User: My target is the ribosomal silencing factor RsfS from Porphyromonas: MKTTTANSKALVDSIVEGIKEKKGKNIVIIDMANVDDSICNYMVIAEGNTPVQVEAIQDSVLDTARIQTGEKPLHSHIGNGEWVAMDYVDVMVHIFVPALREFYNIEQLWADAKQIRLENE

My starting nanobody is: DVQLVESGGGLVQAGGSLRLSCAASGFISSSDILYWGRQAPGKGREWVSGIVVGTGNTAYASSVKGRFTISRDNAKNTLYLQMNNLKPEDTALYYCARLALIIRYYPGGDLDHWGQGTQVTVSS

A model of the two together, with the target as the first chain:
């Protein structure tokens, strides 16, 4: 079930806050609103430098989104520790170590969608 | 589960061409990305090209742009890499891969999958 765009934006804001809390970097938000309805409203892509940090970022996102929006992911994934993913239905989150992010290069393949790259702090 | 099988590799002279194929079986979502990657001896894996299944959007590594073309035959569920003007530096094991971006479509956790690869050797 899709939520409203306003609900998805609030969720994205909470996810971004969770990523920043654990020093996640190079956050990109891909706005999928004008793309095929079978996808999501937003895709959030970011990185952590190590597998330990990537997992910490996932935990922080889960906590922050739950506290601020009440949302829990429908599915989540922890790969080899180099990649985590959280499926909030309307928002997909992918956090990688830098080498794996560079290898998958997701944002280049959605260059035609609106993308917002947040400044690192 | 998705199965990916590469073919079409071989020995070719510099300046020559090869066309690689990757036969995919199993469910592939329109949101998935299909890739060609390569690994030269003693080096890490290098992204070569990718294509979004549903939209057909493509992207290329700068080292191959203008020489390589990724394409997909939806009816045959087959990914191709046309490689032209090959250089000795292109020598590598070439493999295809799939990344699932919408993880609820793959509840078993099969989110990325890699083929075994096909060797391309470019002689001087």
């Amino acid at each position: 079930m899709k939520t409203t765009t306003a609900n998805s934006k609030a969720l994205v804001d909470s996810i971004v806050e969770g990523i920043k809390e654990k020093k996640g970097k190079n956050i990109v938000i891909i706005d999928m609103a004008n793309v095929d309805d079978s996808i999501c409203n937003y895709m959030v892509i970011a990185e952590g430098n190590t597998p330990v940090q990537v997992e910490a970022i996932q935990d922080s996102v889960l906590d922050t989104a739950r506290i601020q929006t009440g949302e829990k992911p429908l599915h989540s994934h922890i790969g080899n520790g180099e990649w985590v993913a959280m499926d909030y239905v309307d928002v997909m989150v992918h956090i990688f170590v830098p080498a794996l992010r560079e290898f998958y290069n997701i944002e280049q393949l959605w260059a035609d969608a609106k993308q917002i790259r947040l400044e690192n702090e | 589960d998705v199965q990916l099988v590469e073919s079409g590799g071989g020995l070719v002279q510099a300046g020559g061409s090869l066309r690689l194929s990757c036969a995919a079986s199993g469910f592939i979502s329109s949101s998935d990305i299909l890739y060609w990657g390569r690994q030269a001896p003693g080096k890490g894996r290098e992204w070569v090209s990718g294509i979004v299944v549903g939209t057909g959007n493509t992207a290329y590594a700068s080292s191959v742009k203008g020489r390589f073309t990724i394409s997909r035959d939806n009816a045959k569920n087959t990914l191709y890499l046309q490689m032209n003007n090959l250089k000795p530096e292109d020598t590598a094991l070439y493999y295809c891969a799939r990344l699932a971006l919408i993880i609820r479509y793959y509840p078993g956790g099969d989110l990325d999958h890699w083929g075994q690869g096909t060797q391309v050797t470019v002689s001087s």

How does it sit?

Expert: All structures and effects here are computed predictions, so real binding may differ. Numbering is sequential along each chain, not by an antibody scheme. CDR3 lies across the target's strands, around His75, Trp83, Asp87 and His94. CDR1, CDR2 and some framework residues meet its helical stretch from Phe103 to Trp110.

User: What does V52Y/R104T do?

Expert: In CDR2, Val52 touches target Leu109 and Trp110. In CDR3, Arg104 forms a salt bridge and a backbone hydrogen bond with target Asp87. Predicted affinity falls. Tyr52 loses Leu109, and Thr104 hydrogen-bonds to Asp87 without pairing charges. Either mutation could be responsible.

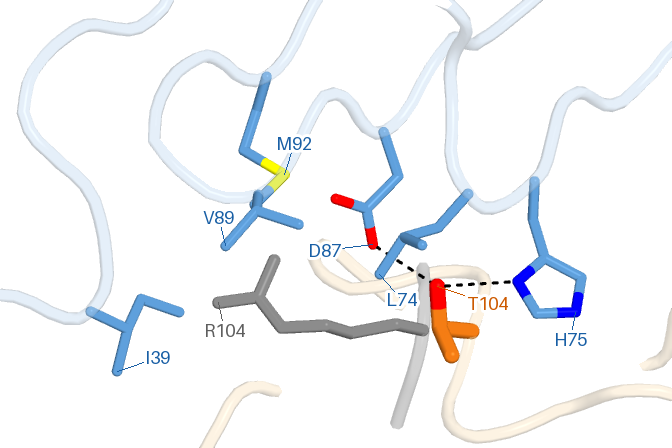
R104T near target His75 and Asp87, with the old side chain gray, the new one orange and target residues blue. Here and below, any dashes link polar atoms that lie close in one sampled model; the text follows the consensus of the predictions, so the two can differ.

User: And V52Y/R104V?

Expert: Replacing the same two residues, this candidate also falls in predicted affinity. Val104 touches only target His75, and Tyr52 again misses target Leu109. The shared tyrosine may be the problem, but it is not isolated.

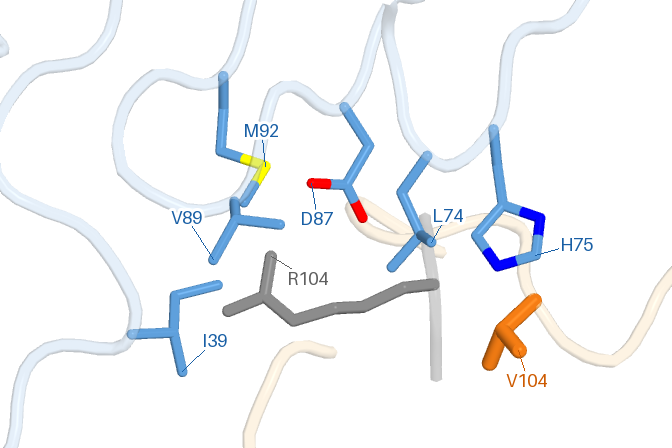
R104V near target His75 and Asp87.

User: What about I103Y?

Expert: Ile103 in CDR3 rests on target His75, Ser76, Ala85, Asp87 and Met92. The mutation lowers predicted affinity. Tyrosine gains a hydrogen bond to target His77 but leaves Ala85, Asp87 and Met92, suggesting that its ring fits this strand surface poorly.

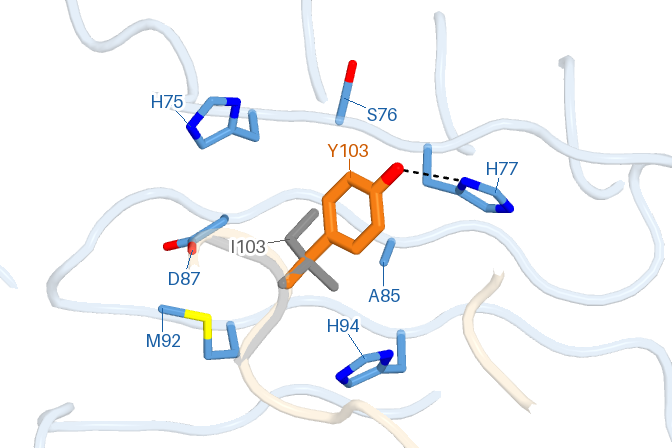
I103Y near target His77, Ala85 and Met92.

User: How does D112E fare?

Expert: The binder's Asp112, in CDR3, touches target Trp83 and hydrogen-bonds to target Tyr104. Predicted affinity rises, making this candidate the parent, the design that further mutations build on. Glu112 keeps the hydrogen bond while leaving Trp83, and binder Tyr35 and Arg45 gain contact with target Phe103. The longer side chain may let the binder settle better against the helix.

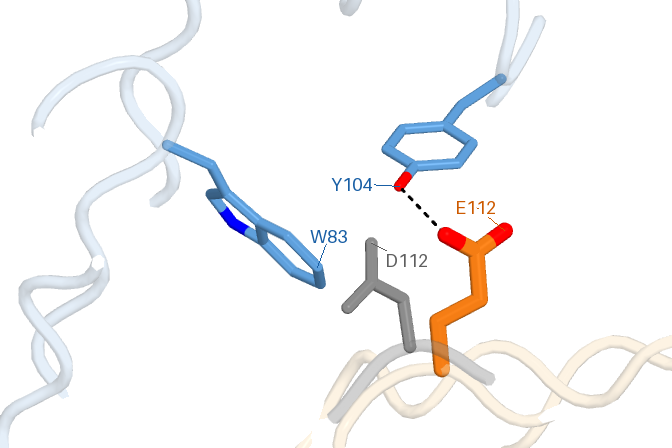
D112E beside target Trp83 and Tyr104.

User: What happens with A59W?

Expert: Ala59 in CDR2 lies against target Gln108 and Leu109. Predicted affinity is about level, so the parent stays. Tryptophan touches the same pair, its extra bulk apparently adding little.

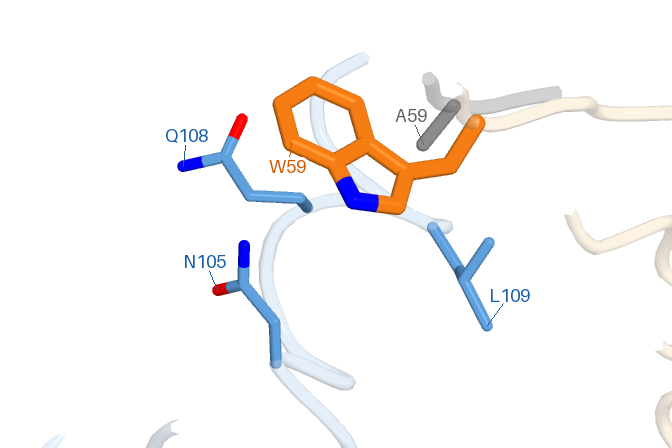
A59W beside target Gln108 and Leu109.

User: And L101M/I103P, both in CDR3?

Expert: Leu101 touches target Met43 and Ile106, with a backbone hydrogen bond to His94, while Ile103 covers the strand patch around target Ala85. Predicted affinity rises, and both mutations carry forward. Met101 keeps those contacts and adds target Trp83; Pro103 touches just His75 and Asp87 on the target. Flexible methionine may fit the hydrophobic site better, or proline may steady the loop, but their contributions cannot be separated.

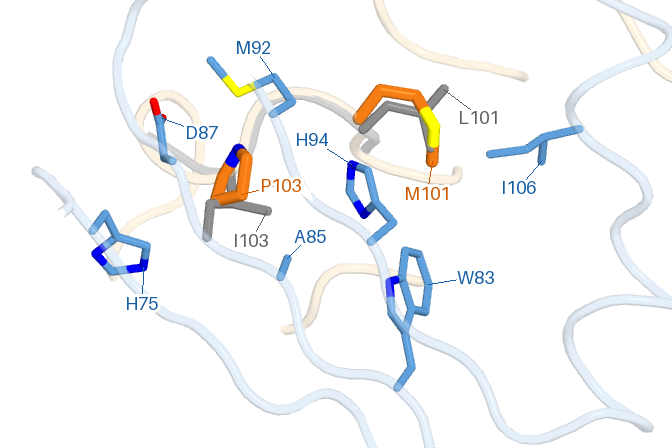
L101M/I103P among target His75, Trp83, Asp87 and His94.

User: What does M101Y do?

Expert: Met101 sits among target Met43, Trp83 and Ile106. Predicted affinity falls sharply. Tyrosine retains Met43 and the backbone bond, but trades Trp83 and Ile106 for packing against target His94 and Trp110. This site probably suits a pliable nonpolar chain better than a rigid ring with a polar tip.

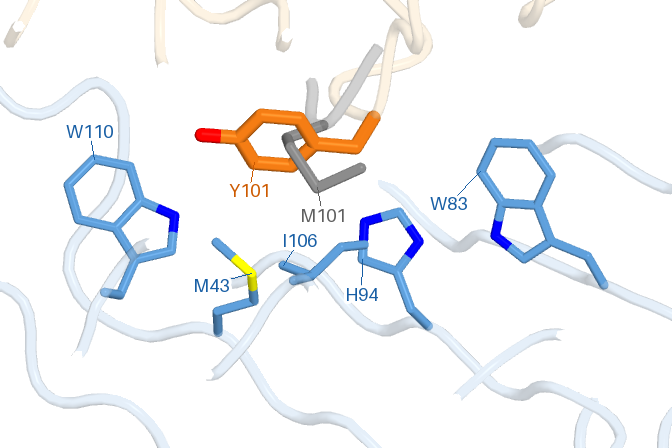
M101Y among target Met43, Trp83, Ile106 and Trp110.

User: How about G109D?

Expert: Gly109 in CDR3 only grazes target His77. Predicted affinity hardly moves, and glycine stays. Aspartate also just brushes His77, so its charge seems to find no firm partner.

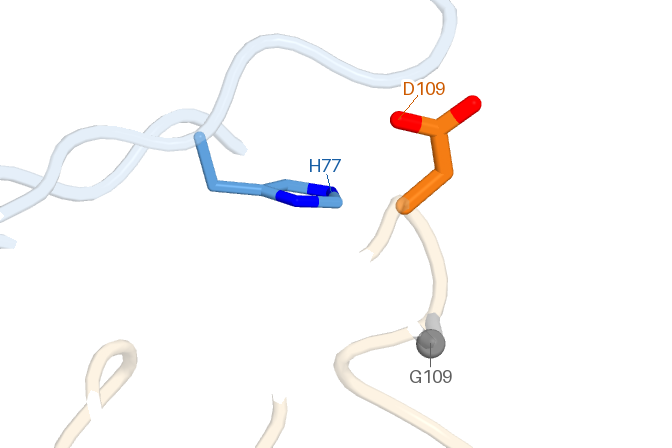
G109D near target His77, with the old binder laid onto the new pose.

User: And S30H?

Expert: Ser30 in CDR1 has no lasting contact with the target. The candidate is about equal to the parent in predicted affinity and is not kept. Histidine merely skims target Ile39, probably too lightly to matter.

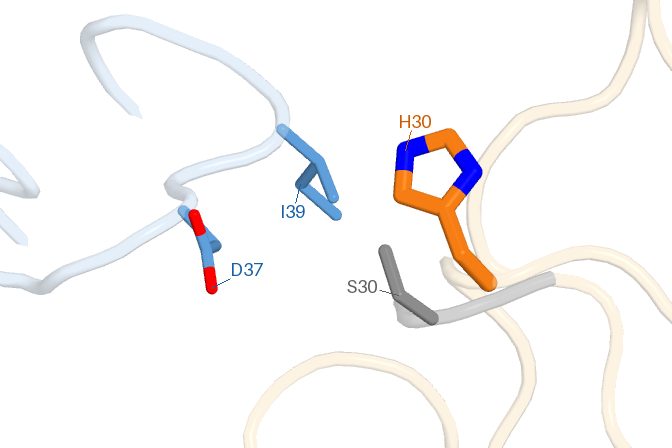
S30H near target Asp37 and Ile39.

User: What comes of S30R/L111F?

Expert: Ser30 is unengaged, while Leu111 in CDR3 leans on target His77 and Trp83. Predicted affinity falls. Arg30 gains a salt bridge to target Asp37 and Phe111 keeps leucine's partners, so the contacts do not explain the loss.

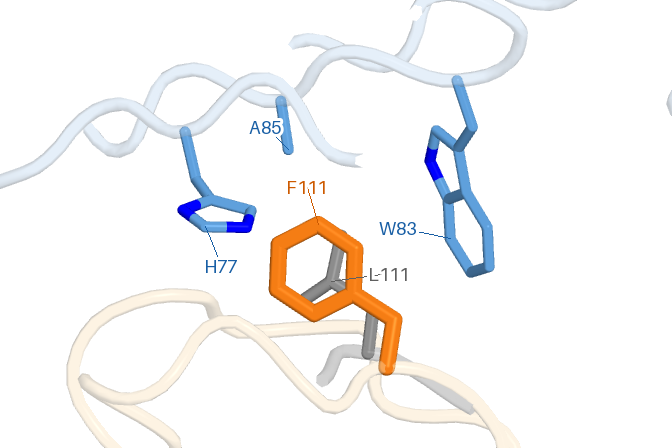
L111F beside target His77 and Trp83.

User: What about I102M/R104T?

Expert: In CDR3, Ile102 touches target Ile39 and Met92, and Arg104 touches target Leu74 and pairs with Asp87. Predicted affinity holds roughly steady, leaving the parent in place. Met102 keeps the same partners; Thr104 retains Leu74 and hydrogen-bonds to Asp87. The salt bridge therefore looks dispensable here, which casts more suspicion on V52Y earlier, although the parent differs.

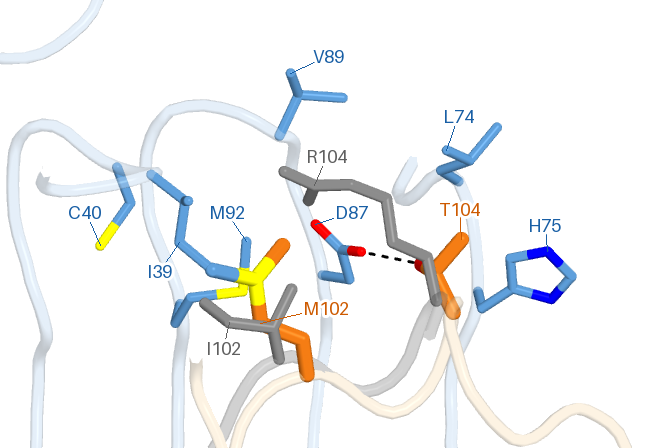
I102M/R104T near target Ile39, Leu74, Asp87 and Met92.

User: And P107R/L111F?

Expert: Pro107 in CDR3 brushes target His75, and Leu111 meets target His77 and Trp83. The pair brings a fall in predicted affinity. Arg107 finds no stable partner, while Phe111 keeps both neighbors. Two losing candidates now share L111F, hinting that a ring fits awkwardly there, though losing proline could also matter.

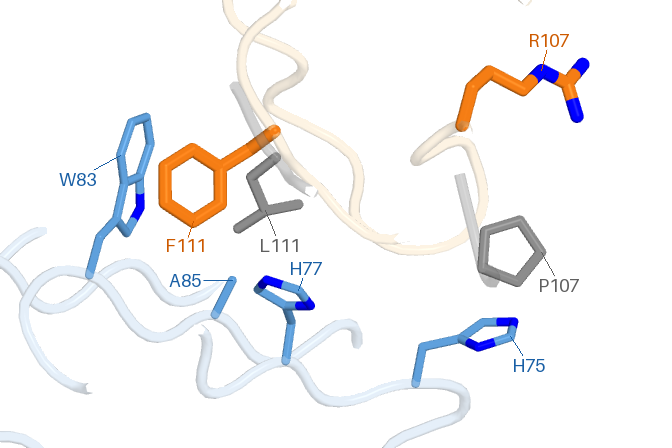
P107R/L111F near target His75, His77 and Trp83.

User: How does P103H fare?

Expert: Pro103 rests against target His75 and Asp87. Predicted affinity falls. Histidine loses His75 and scarcely reaches Asp87, so poorer packing is a likely cause.

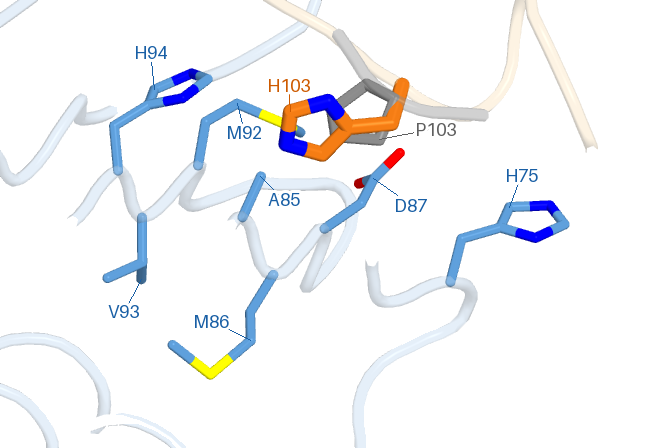
P103H near target His75 and Asp87.

User: What happens with L111Y/E112V?

Expert: Leu111 contacts target His77 and Trp83, and Glu112 hydrogen-bonds to target Tyr104. There is a large fall in predicted affinity. Tyr111 keeps its neighbors, but Val112 leaves Tyr104 for Trp83. Valine's side chain cannot hydrogen-bond, and that loss may compound the cost of a ring at 111.

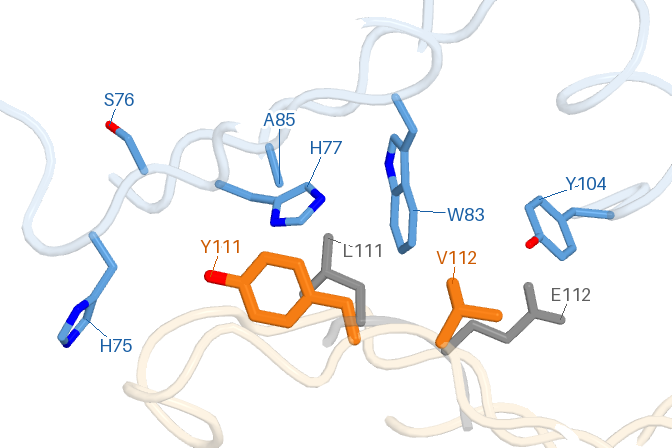
L111Y/E112V near target His77, Trp83 and Tyr104.

User: And Y35V/P103Y?

Expert: Tyr35 in CDR1 lies against target Phe103 and Tyr104, and the binder's Pro103 against target His75 and Asp87. Predicted affinity falls steeply. Val35 makes no lasting contact, while Tyr103 again hydrogen-bonds to target His77 and leaves Asp87. Lost aromatic packing on the helix plausibly adds to tyrosine's poor fit on the strands.

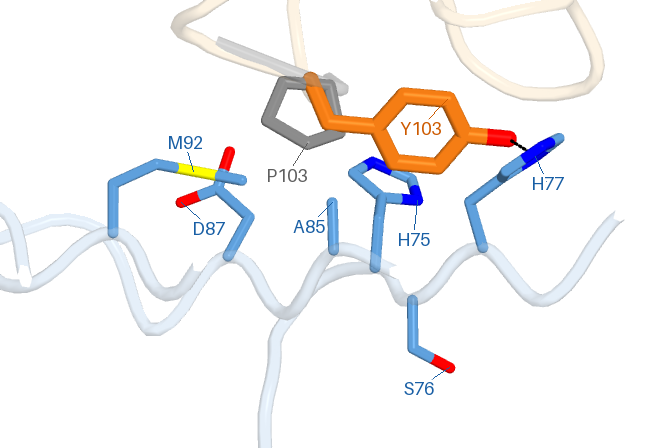
P103Y near target His75, His77 and Asp87.

User: What about A59S/P103L?

Expert: Ala59 meets target Gln108 and Leu109; Pro103 meets target His75 and Asp87. Predicted affinity is essentially unchanged, and the parent stands. Ser59 keeps alanine's partners, while Leu103 spreads further onto target Ser76, Ala85, Met86 and Met92. An aliphatic chain seems acceptable here, though wider contact brings this pair no net gain.

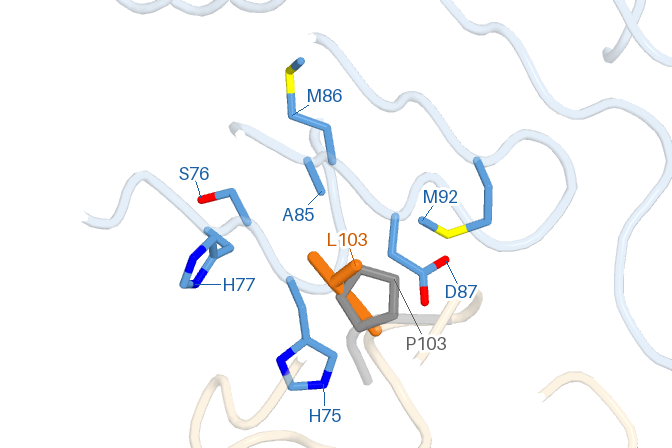
P103L near target His75, Ala85 and Met92.

User: What does S31V/Y106S do?

Expert: Ser31 in CDR1 grazes target Ile39, and Tyr106 in CDR3 has no stable target contact. Predicted affinity rises, and this candidate becomes the parent. Val31 nestles against target Met32, Ser38, Met43 and Trp110, and binder Ser30 now hydrogen-bonds to the target backbone at Asp37 and Ser38. Ser106 remains unengaged. Filling a largely hydrophobic patch is the likelier explanation, although neither mutation is tested alone.

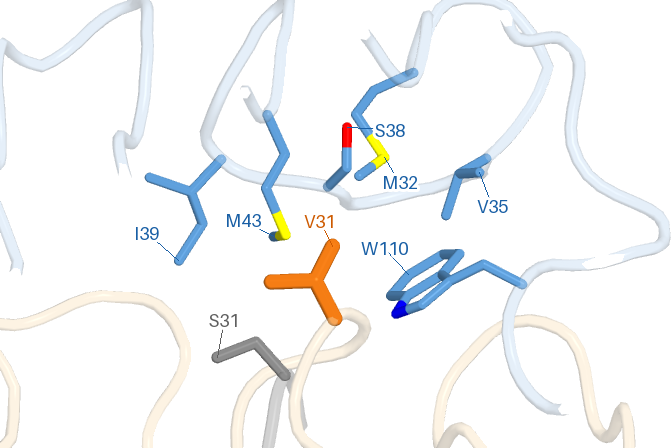
S31V among target Met32, Ser38, Met43 and Trp110.

User: Which design is best overall?

Expert: The one carrying S31V/L101M/I103P/Y106S/D112E, with a confidently modelled interface and predicted affinity far above the start: DVQLVESGGGLVQAGGSLRLSCAASGFISSVDILYWGRQAPGKGREWVSGIVVGTGNTAYASSVKGRFTISRDNAKNTLYLQMNNLKPEDTALYYCARLAMIPRYSPGGDLEHWGQGTQVTVSS

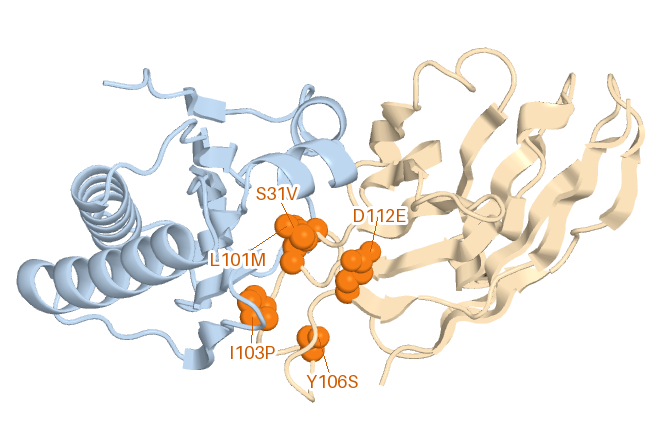
The final complex, with the target pale blue, the binder pale orange and side chains that differ from the start as orange spheres.

User: So what does this target want from a binder?

Expert: On the target's strands, the predictions favor nonaromatic, hydrophobic CDR3 residues: methionine at 101, with its backbone bond to target His94, isoleucine or methionine at 102, proline or leucine at 103, and leucine at 111. At binder position 104, arginine or threonine can supply a hydrogen bond to target Asp87.

Along the helical stretch, they favor binder Tyr35 against target Phe103 and Tyr104, Glu112 hydrogen-bonded to that same tyrosine, and compact Val52 against target Leu109 and Trp110. A small hydrophobic residue at binder position 31 appears to suit the patch around target Met32 and Met43.

They argue against aromatic rings at binder positions 101 and 103. Less certainly, because those mutations come in pairs, they also disfavor rings at 52 and 111, and valine at 35 or 112.